# Designing a helical binder for a DinB superfamily protein

The target is a DinB superfamily protein from Desulfovibrionaceae, or possibly one domain of it. The binding site is a largely nonpolar, helical surface running from Pro126 to Val155, joined by the N-terminal region and loops around Phe32 and Glu59.

Target sequence: MQASFISAQELVRAVLGVVGECFDGAQDRGAFLVPGQGGLLALLDGLSASQASTPVAGESIATHALHLAFSLDAFTDWIEGTRDKEYDWESSWTVSTVNEREWLAVRRRMADQAGRLREVIERRAPVDPEAAWSAAGVLAHTAYHLGAVQVKADVLSNGH

The starting design is an 84-residue minibinder that lays two helices across this site.

Starting sequence: GDDDDDDDEEEEEEEEILQAVLNALLEVVKIYKKENEKQVKYYAEKNGEDEEEAKAYLAFANENAFKQAFKVVRILYSILFKIS

Structure prediction before any mutation:
Amino acid sequence: MQASFISAQELVRAVLGVVGECFDGAQDRGAFLVPGQGGLLALLDGLSASQASTPVAGESIATHALHLAFSLDAFTDWIEGTRDKEYDWESSWTVSTVNEREWLAVRRRMADQAGRLREVIERRAPVDPEAAWSAAGVLAHTAYHLGAVQVKADVLSNGH
Amino acid sequence: GDDDDDDDEEEEEEEEILQAVLNALLEVVKIYKKENEKQVKYYAEKNGEDEEEAKAYLAFANENAFKQAFKVVRILYSILFKIS
């Protein structure tokens, strides 16, 4: 019976794969994106700061990116085991516009964070239930904001 | 190489990891529903609109946000229990 269930290592590898897909997109096969569909980093790279600062159905993409970058730091800390910091989640939503230098910095920050996040998940989630919980949480949180950004970026690109 | 000598201890540790992931998936939907309600109230107040107008304004992006998060939840659930 135990041989028919997924191992913790296999589950974590699947989580890492889907996390990677959220940021980097699907190549030949996607877990939830269509083959060849870009991930969050490609979507953000395709936008000017002016586009990223334009509200669409709520917050601008810049707001989503800064909030997500904040959350990636918080989840990375929690997964690694640093759980005594206070995080001001409400303030993470307060920036709505960026200039081109700030926009480049946000995108570079997020690319670095995606790498750090995957490293701590790989190391911690197989052996710590709190880290595993947080890895699943950050994956769902990232997918949520990817979904919002997909629609907003599509509107900005197509002008329909 | 991970030749562990205690199958019962390893099984309990794996069960805790799997259960933690399941618990996270169950909580995510509750968390996002609560945050969506706060967002609706914020935009209704900011724009001088009632909550139904704010909800309609936000729904265009929020529906796809939930859709992508839910796809991930279904994928992890399927992998966890080997359902395809």

All structures and effects on binding described here are computed predictions, not laboratory measurements. Each design alters the running best and is compared with it, and every change refers to a binder residue.

## Helix 1 and the target's loops

Design 1. What does I17V do in helix 1?

Result: It is predicted to destabilize the complex greatly. Ile17 nestles among the target's Ala8, Pro126, Val127, Asp128, Pro129 and Ala132, whereas valine only grazes target Leu11. One carbon shorter, it probably cannot fill this pocket.

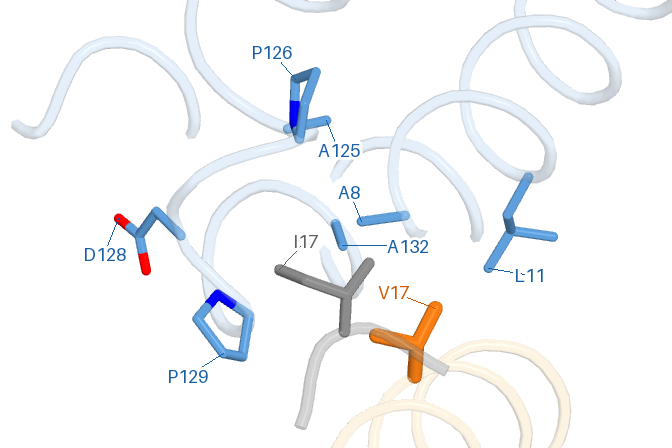
I17V near target Ala8, Pro126, Pro129 and Ala132, with the old side chain gray, the new one orange and target residues blue. These views use one predicted model apiece and draw its polar contacts as dashes; only those that persist from model to model count as bonds in the text.

Design 2. How does Q39N fare, farther along helix 1?

Result: The change is predicted to destabilize the complex. Gln39 hydrogen-bonds to target Glu59, but asparagine makes no lasting contact. It keeps the amide and apparently lacks the reach.

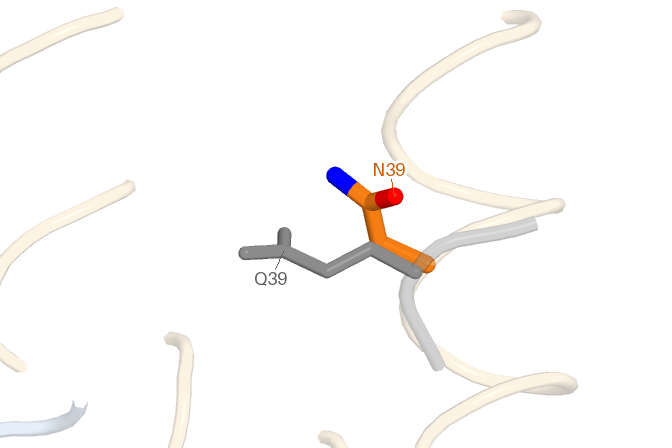
Q39N, with the old binder overlaid on the new pose and no target residue near enough to draw.

## Helix 2 and the target's C-terminal helix

Design 3. What follows from A65M?

Result: A less stable complex is predicted. Ala65 sits against target Tyr144 and Ala148. Methionine trades Tyr144 for Gly147 and Val151, and binder Asn64 loses its hydrogen bond to the Gly147 backbone. Despite new contacts elsewhere, the longer side chain seems to disturb closely packed helices.

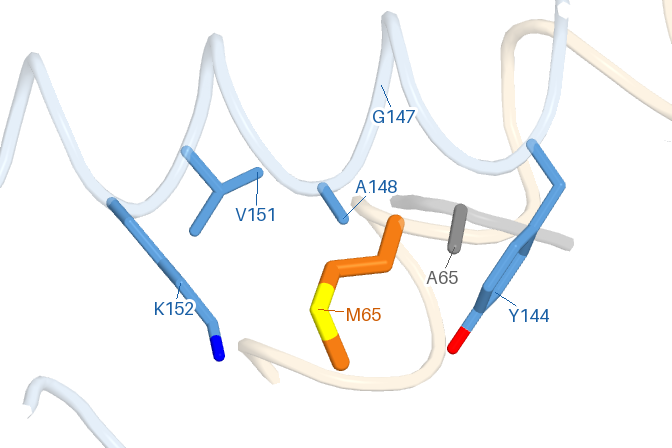
A65M beside target Tyr144, Gly147, Ala148 and Val151.

Design 4. What about F60L, about a turn earlier?

Result: It is predicted to stabilize the complex greatly and becomes the running best. Phe60 touches target Ala57, Val151 and Val155. Leucine keeps only Val151, while binder Ala61 gains target Ala148. Removing the ring may let the helix seat better, so touching more residues need not mean a better fit.

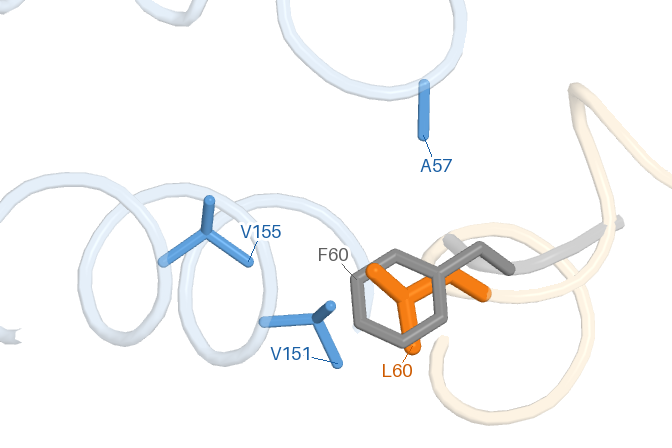
F60L beside target Ala57, Val151 and Val155.

Design 5. How do E14D, A61V and K82G fare together?

Result: They are predicted to destabilize the complex. Asp14 still touches target Ala8 but loses glutamate's Ser7 contact and its bond to the Ala8 backbone. Val61 adds target Val151 to Ala148 and Lys152, and Gly82 gives up target Phe5 and Ile6. Binder Gln39 and Tyr43 also release target Glu59. No single change can be blamed.

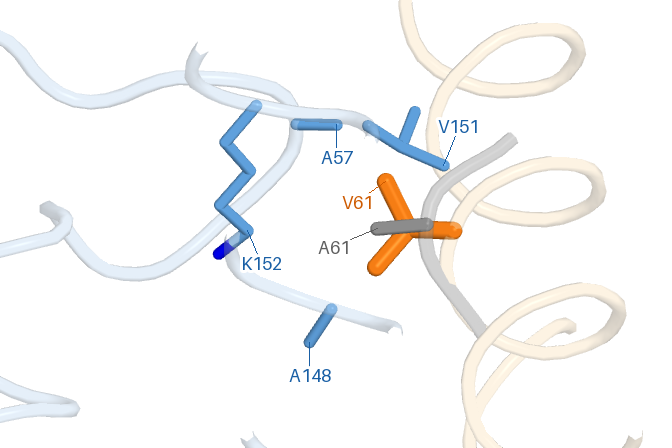
A61V among target Ala57, Ala148, Val151 and Lys152.

## The edges of the site

Design 6. What happens with Y43N, L60M and F81Y?

Result: The predicted destabilization is large, with no reliable binding pose. Previously, Tyr43 lay against target Gly58 and Glu59 and bonded to the latter's backbone, Leu60 touched target Val151, and Phe81 touched target Phe5. Asparagine may be too short to replace tyrosine, but its effect is not isolated.

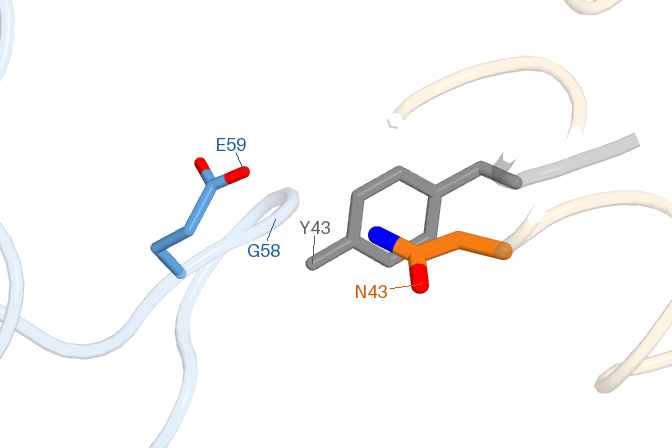
Y43N near target Gly58 and Glu59, with the variant overlaid on the earlier pose.

Design 7. What do L18M, A20W and L58R do?

Result: The trio is predicted to destabilize the complex severely, leaving its arrangement uncertain. Leu18 had contacted target Phe5 and Leu11, while Leu58 only brushed target Ala57 and Gly58. Ala20 faced target Pro129 and Trp133, where tryptophan could plausibly be too bulky.

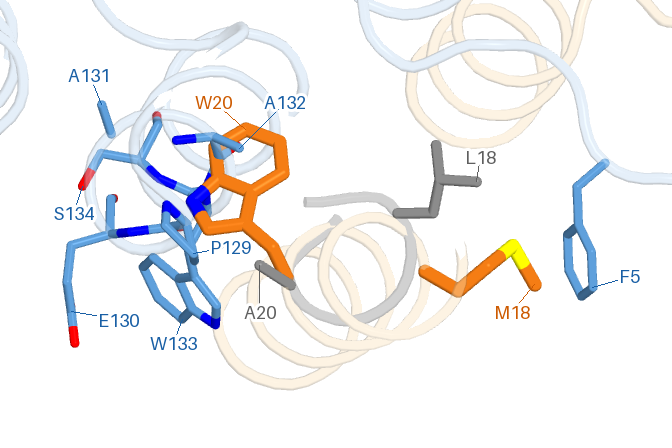
A20W and L18M near target Phe5, Pro129 and Trp133, with the variant overlaid on the earlier pose.

Design 8. What is the effect of I79L, late in helix 2?

Result: It is predicted to destabilize the complex sharply. Ile79 rests on target Ala14, whereas leucine only skims Ile6, Leu11 and Ala14. The distant hydrogen bonds to target Glu59 disappear too. These side chains are isomers, so branching probably matters.

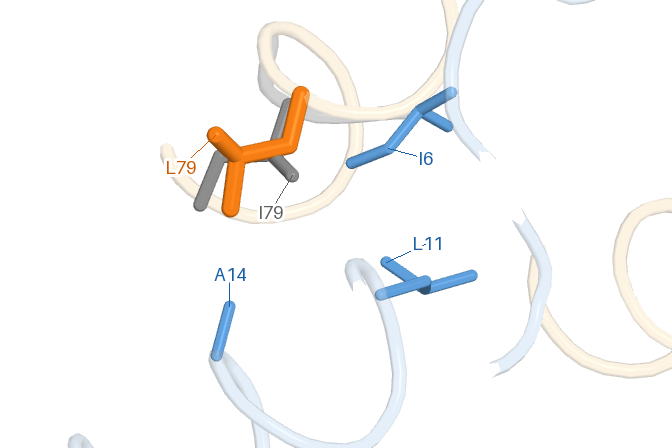
I79L beside target Ile6, Leu11 and Ala14.

Design 9. How does the combination I17L, N23E and K82R fare?

Result: A far less stable complex is predicted, and no pose can be trusted. Ile17 had filled its pocket, Asn23 had grazed target Trp133, and Lys82 had touched target Phe5 and Ile6. Given design 1, the pocket may favor isoleucine's exact shape, though the other changes could contribute.

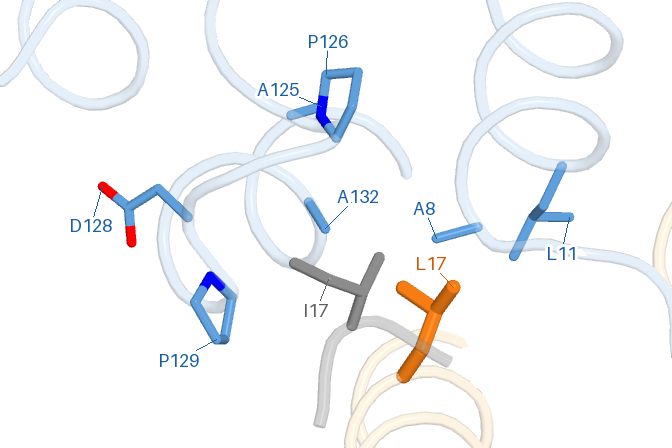
I17L among target Ala8, Leu11, Pro126, Pro129 and Ala132.

Design 10. What comes of A20G, N62K and F81V?

Result: These are predicted to destabilize the complex heavily, without a dependable pose. Ala20 had met target Pro129 and Trp133, Asn62 had brushed target Tyr144, and Phe81 had met target Phe5. Glycine removes a packing methyl and tends to loosen helices, which is one possible cause.

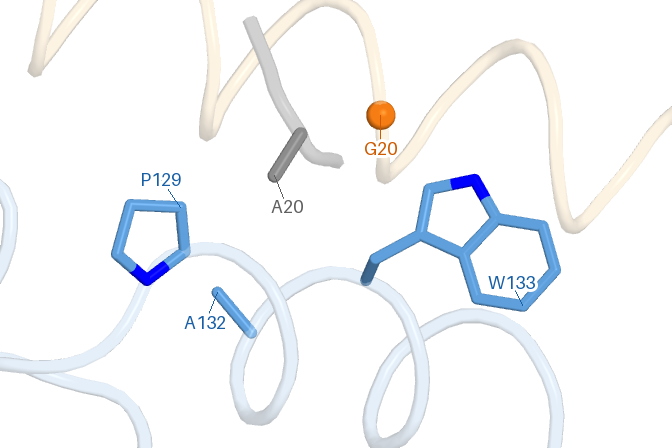
A20G beside target Pro129, Ala132 and Trp133.

Design 11. What do Y43R, L60F and I83M bring?

Result: They are predicted to destabilize the complex greatly. Arg43 loses tyrosine's hold on target Gly58 and Glu59, despite a charge complementary to glutamate. Phe60 loses target Val151, and binder Ala61 leaves target Ala148 and Lys152. Met83 reaches target Ala3, where isoleucine had no lasting contact. Reversing design 4 probably accounts for part of the loss.

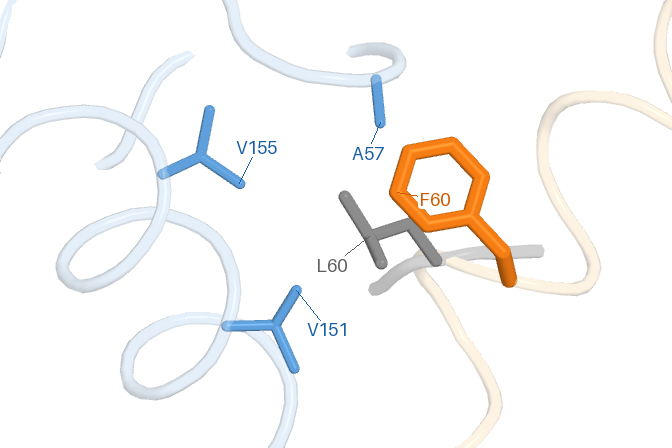
L60F near target Ala57, Val151 and Val155.

## The length of helix 1

Design 12. What is the outcome of E14D, V28M and Y32E?

Result: The set is predicted to stabilize the complex and becomes the running best. Asp14 retains glutamate's contacts with target Ser7 and Ala8. Met28 extends valine's contact with target Ala140 to Gly137 and His141. Glu32 keeps target Tyr144 but gives up tyrosine's bonds to the Ala140 and His141 backbone. Methionine may fill space the ring vacates, although no design separates these changes.

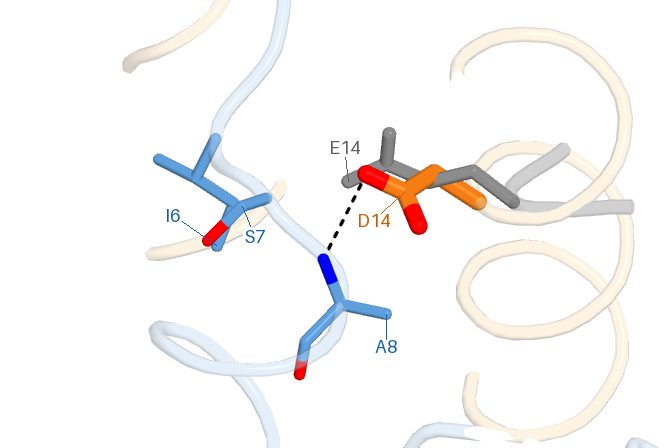
E14D beside target Ile6, Ser7 and Ala8.

Design 13. What happens with I17E, Y43K and V72N?

Result: Strong destabilization is predicted, with no credible pose. Ile17 had occupied its pocket, Tyr43 had held the target's Glu59 loop, and Val72 in helix 2 had contacted target Val18, Phe32, Leu139 and Ala143. Burying charged or polar groups at 17 and 72 is likely to be costly.

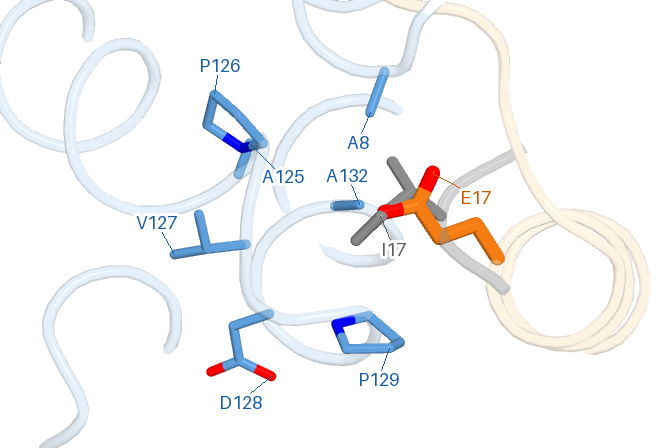
I17E near target Ala8, Pro126, Val127, Asp128, Pro129 and Ala132, with the variant overlaid on the earlier pose.

## Around target Val151, Glu59 and the N-terminus

Design 14. What does A61V do alone?

Result: It is predicted to destabilize the complex greatly. Valine touches the same target residues as alanine, Ala148, Val151 and Lys152, but the binder shifts and its Asp14 loses target Ser7 and Ala8. The extra bulk probably displaces the helix, which may also help explain design 5.

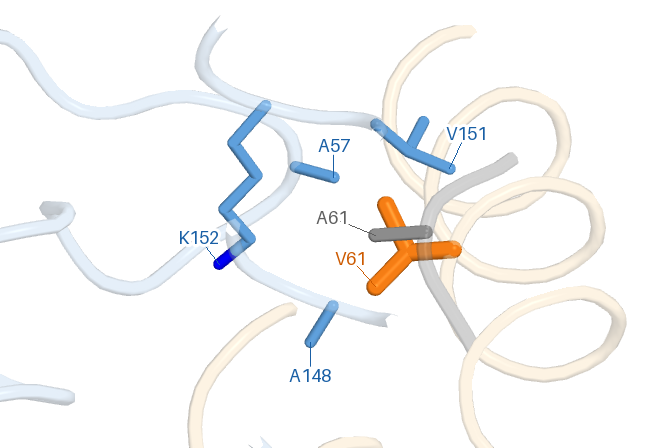
A61V against target Ala148, Val151 and Lys152.

Design 15. And A61V together with L80I and K82G?

Result: Again the predicted destabilization is large. Val61 keeps the same partners, Ile80 touches target Leu11 as leucine did, and Gly82 grazes target Ser4, where lysine now had no lasting contact. The binder shifts and Asp14 detaches as in design 14, suggesting that A61V is enough to explain the loss.

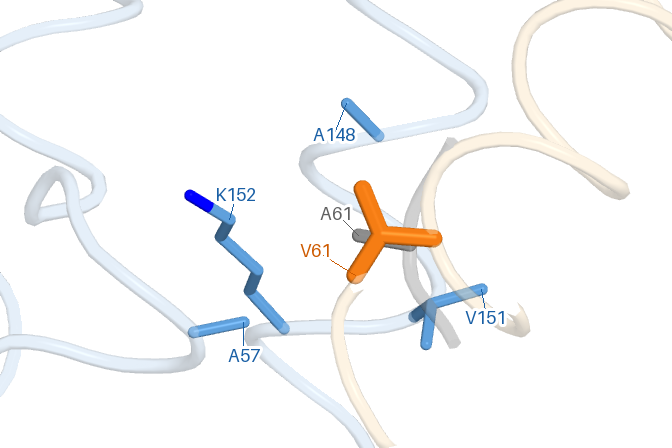
A61V from the three-change design, beside target Ala148, Val151 and Lys152.

Design 16. How does Q39H fare?

Result: Histidine is predicted to destabilize the complex greatly. It exchanges glutamine's hydrogen bond to target Glu59 for contact with target Trp93. The binder moves, and its Asp14 comes away from the target. As with asparagine, the replacement seems unable to match glutamine's reach and geometry.

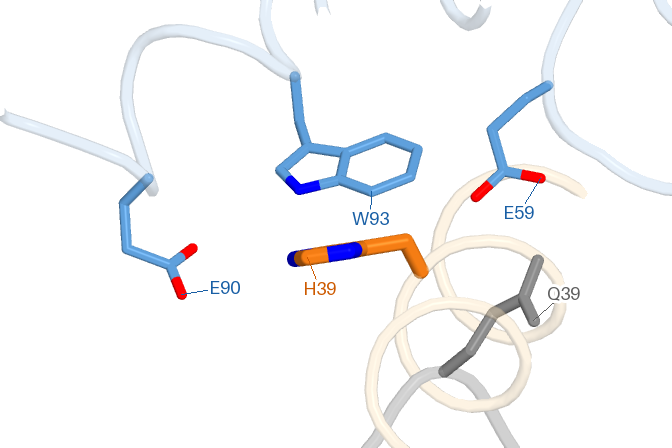
Q39H near target Glu59, Glu90 and Trp93.

Design 17. What do E13H, L18S and L80I do?

Result: Together they are predicted to stabilize the complex, giving a new running best. Glu13 had no lasting contact, but histidine bonds to the backbone of target Pro126 and touches Val127, both of which binder Ile17 relinquishes. Ser18 loosens leucine's packing on target Leu11, while Ile80 keeps that position's Leu11 contact. The histidine bond is a plausible but unisolated source of the gain.

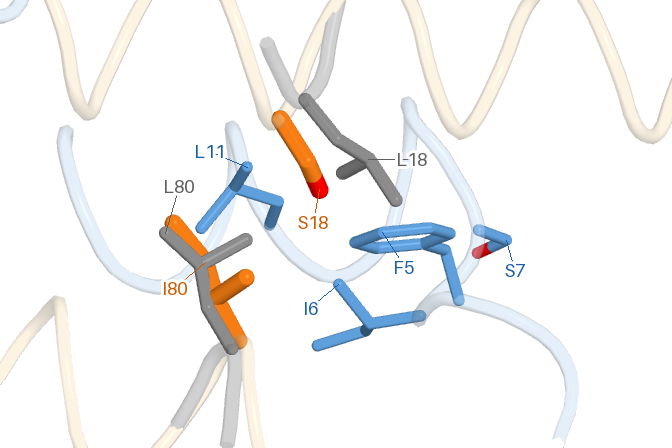
L18S and L80I near target Phe5, Ile6, Ser7 and Leu11.

## The whole interface

Design 17 is the overall best, carrying F60L, E14D, V28M, Y32E, E13H, L18S and L80I. Its modelled interface is confident, and it is predicted to form a far more stable complex than the starting design.

Final sequence: GDDDDDDDEEEEHDEEISQAVLNALLEMVKIEKKENEKQVKYYAEKNGEDEEEAKAYLALANENAFKQAFKVVRILYSIIFKIS

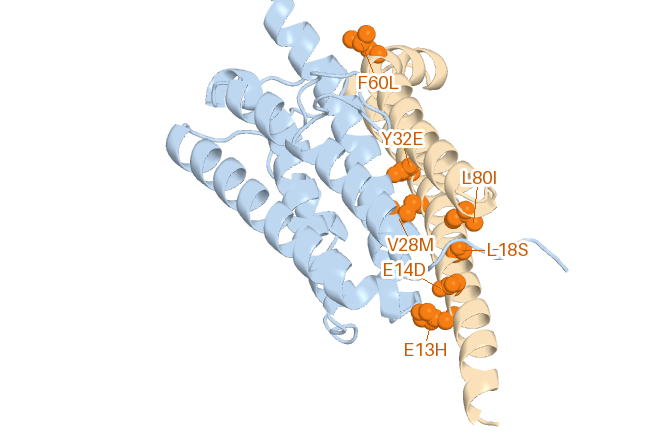
The final complex, with the target pale blue, the binder pale orange and side chains that differ from the start as orange spheres.

On helix 1, the predictions favor Ile17 between target Ala8, Pro129 and Ala132, and Gln39 bonded to target Glu59. Tyr43 on that same loop and Ala20 against target Pro129 and Trp133 look worth keeping, although they were only changed in combinations. His13 at the target's Pro126 backbone and Met28 over target Ala140 are also supported only as members of groups.

On helix 2, the predictions favor leucine over phenylalanine at 60, small alanines at 61 and 65 against the target's Tyr144 to Lys152 stretch, and isoleucine over leucine at 79. Nonpolar Val72 probably suits the patch around target Leu139. They disfavor extra bulk where the helices pack closely, reshaped or polar side chains in the nonpolar pockets, and changes that break the hydrogen bonds to target Glu59.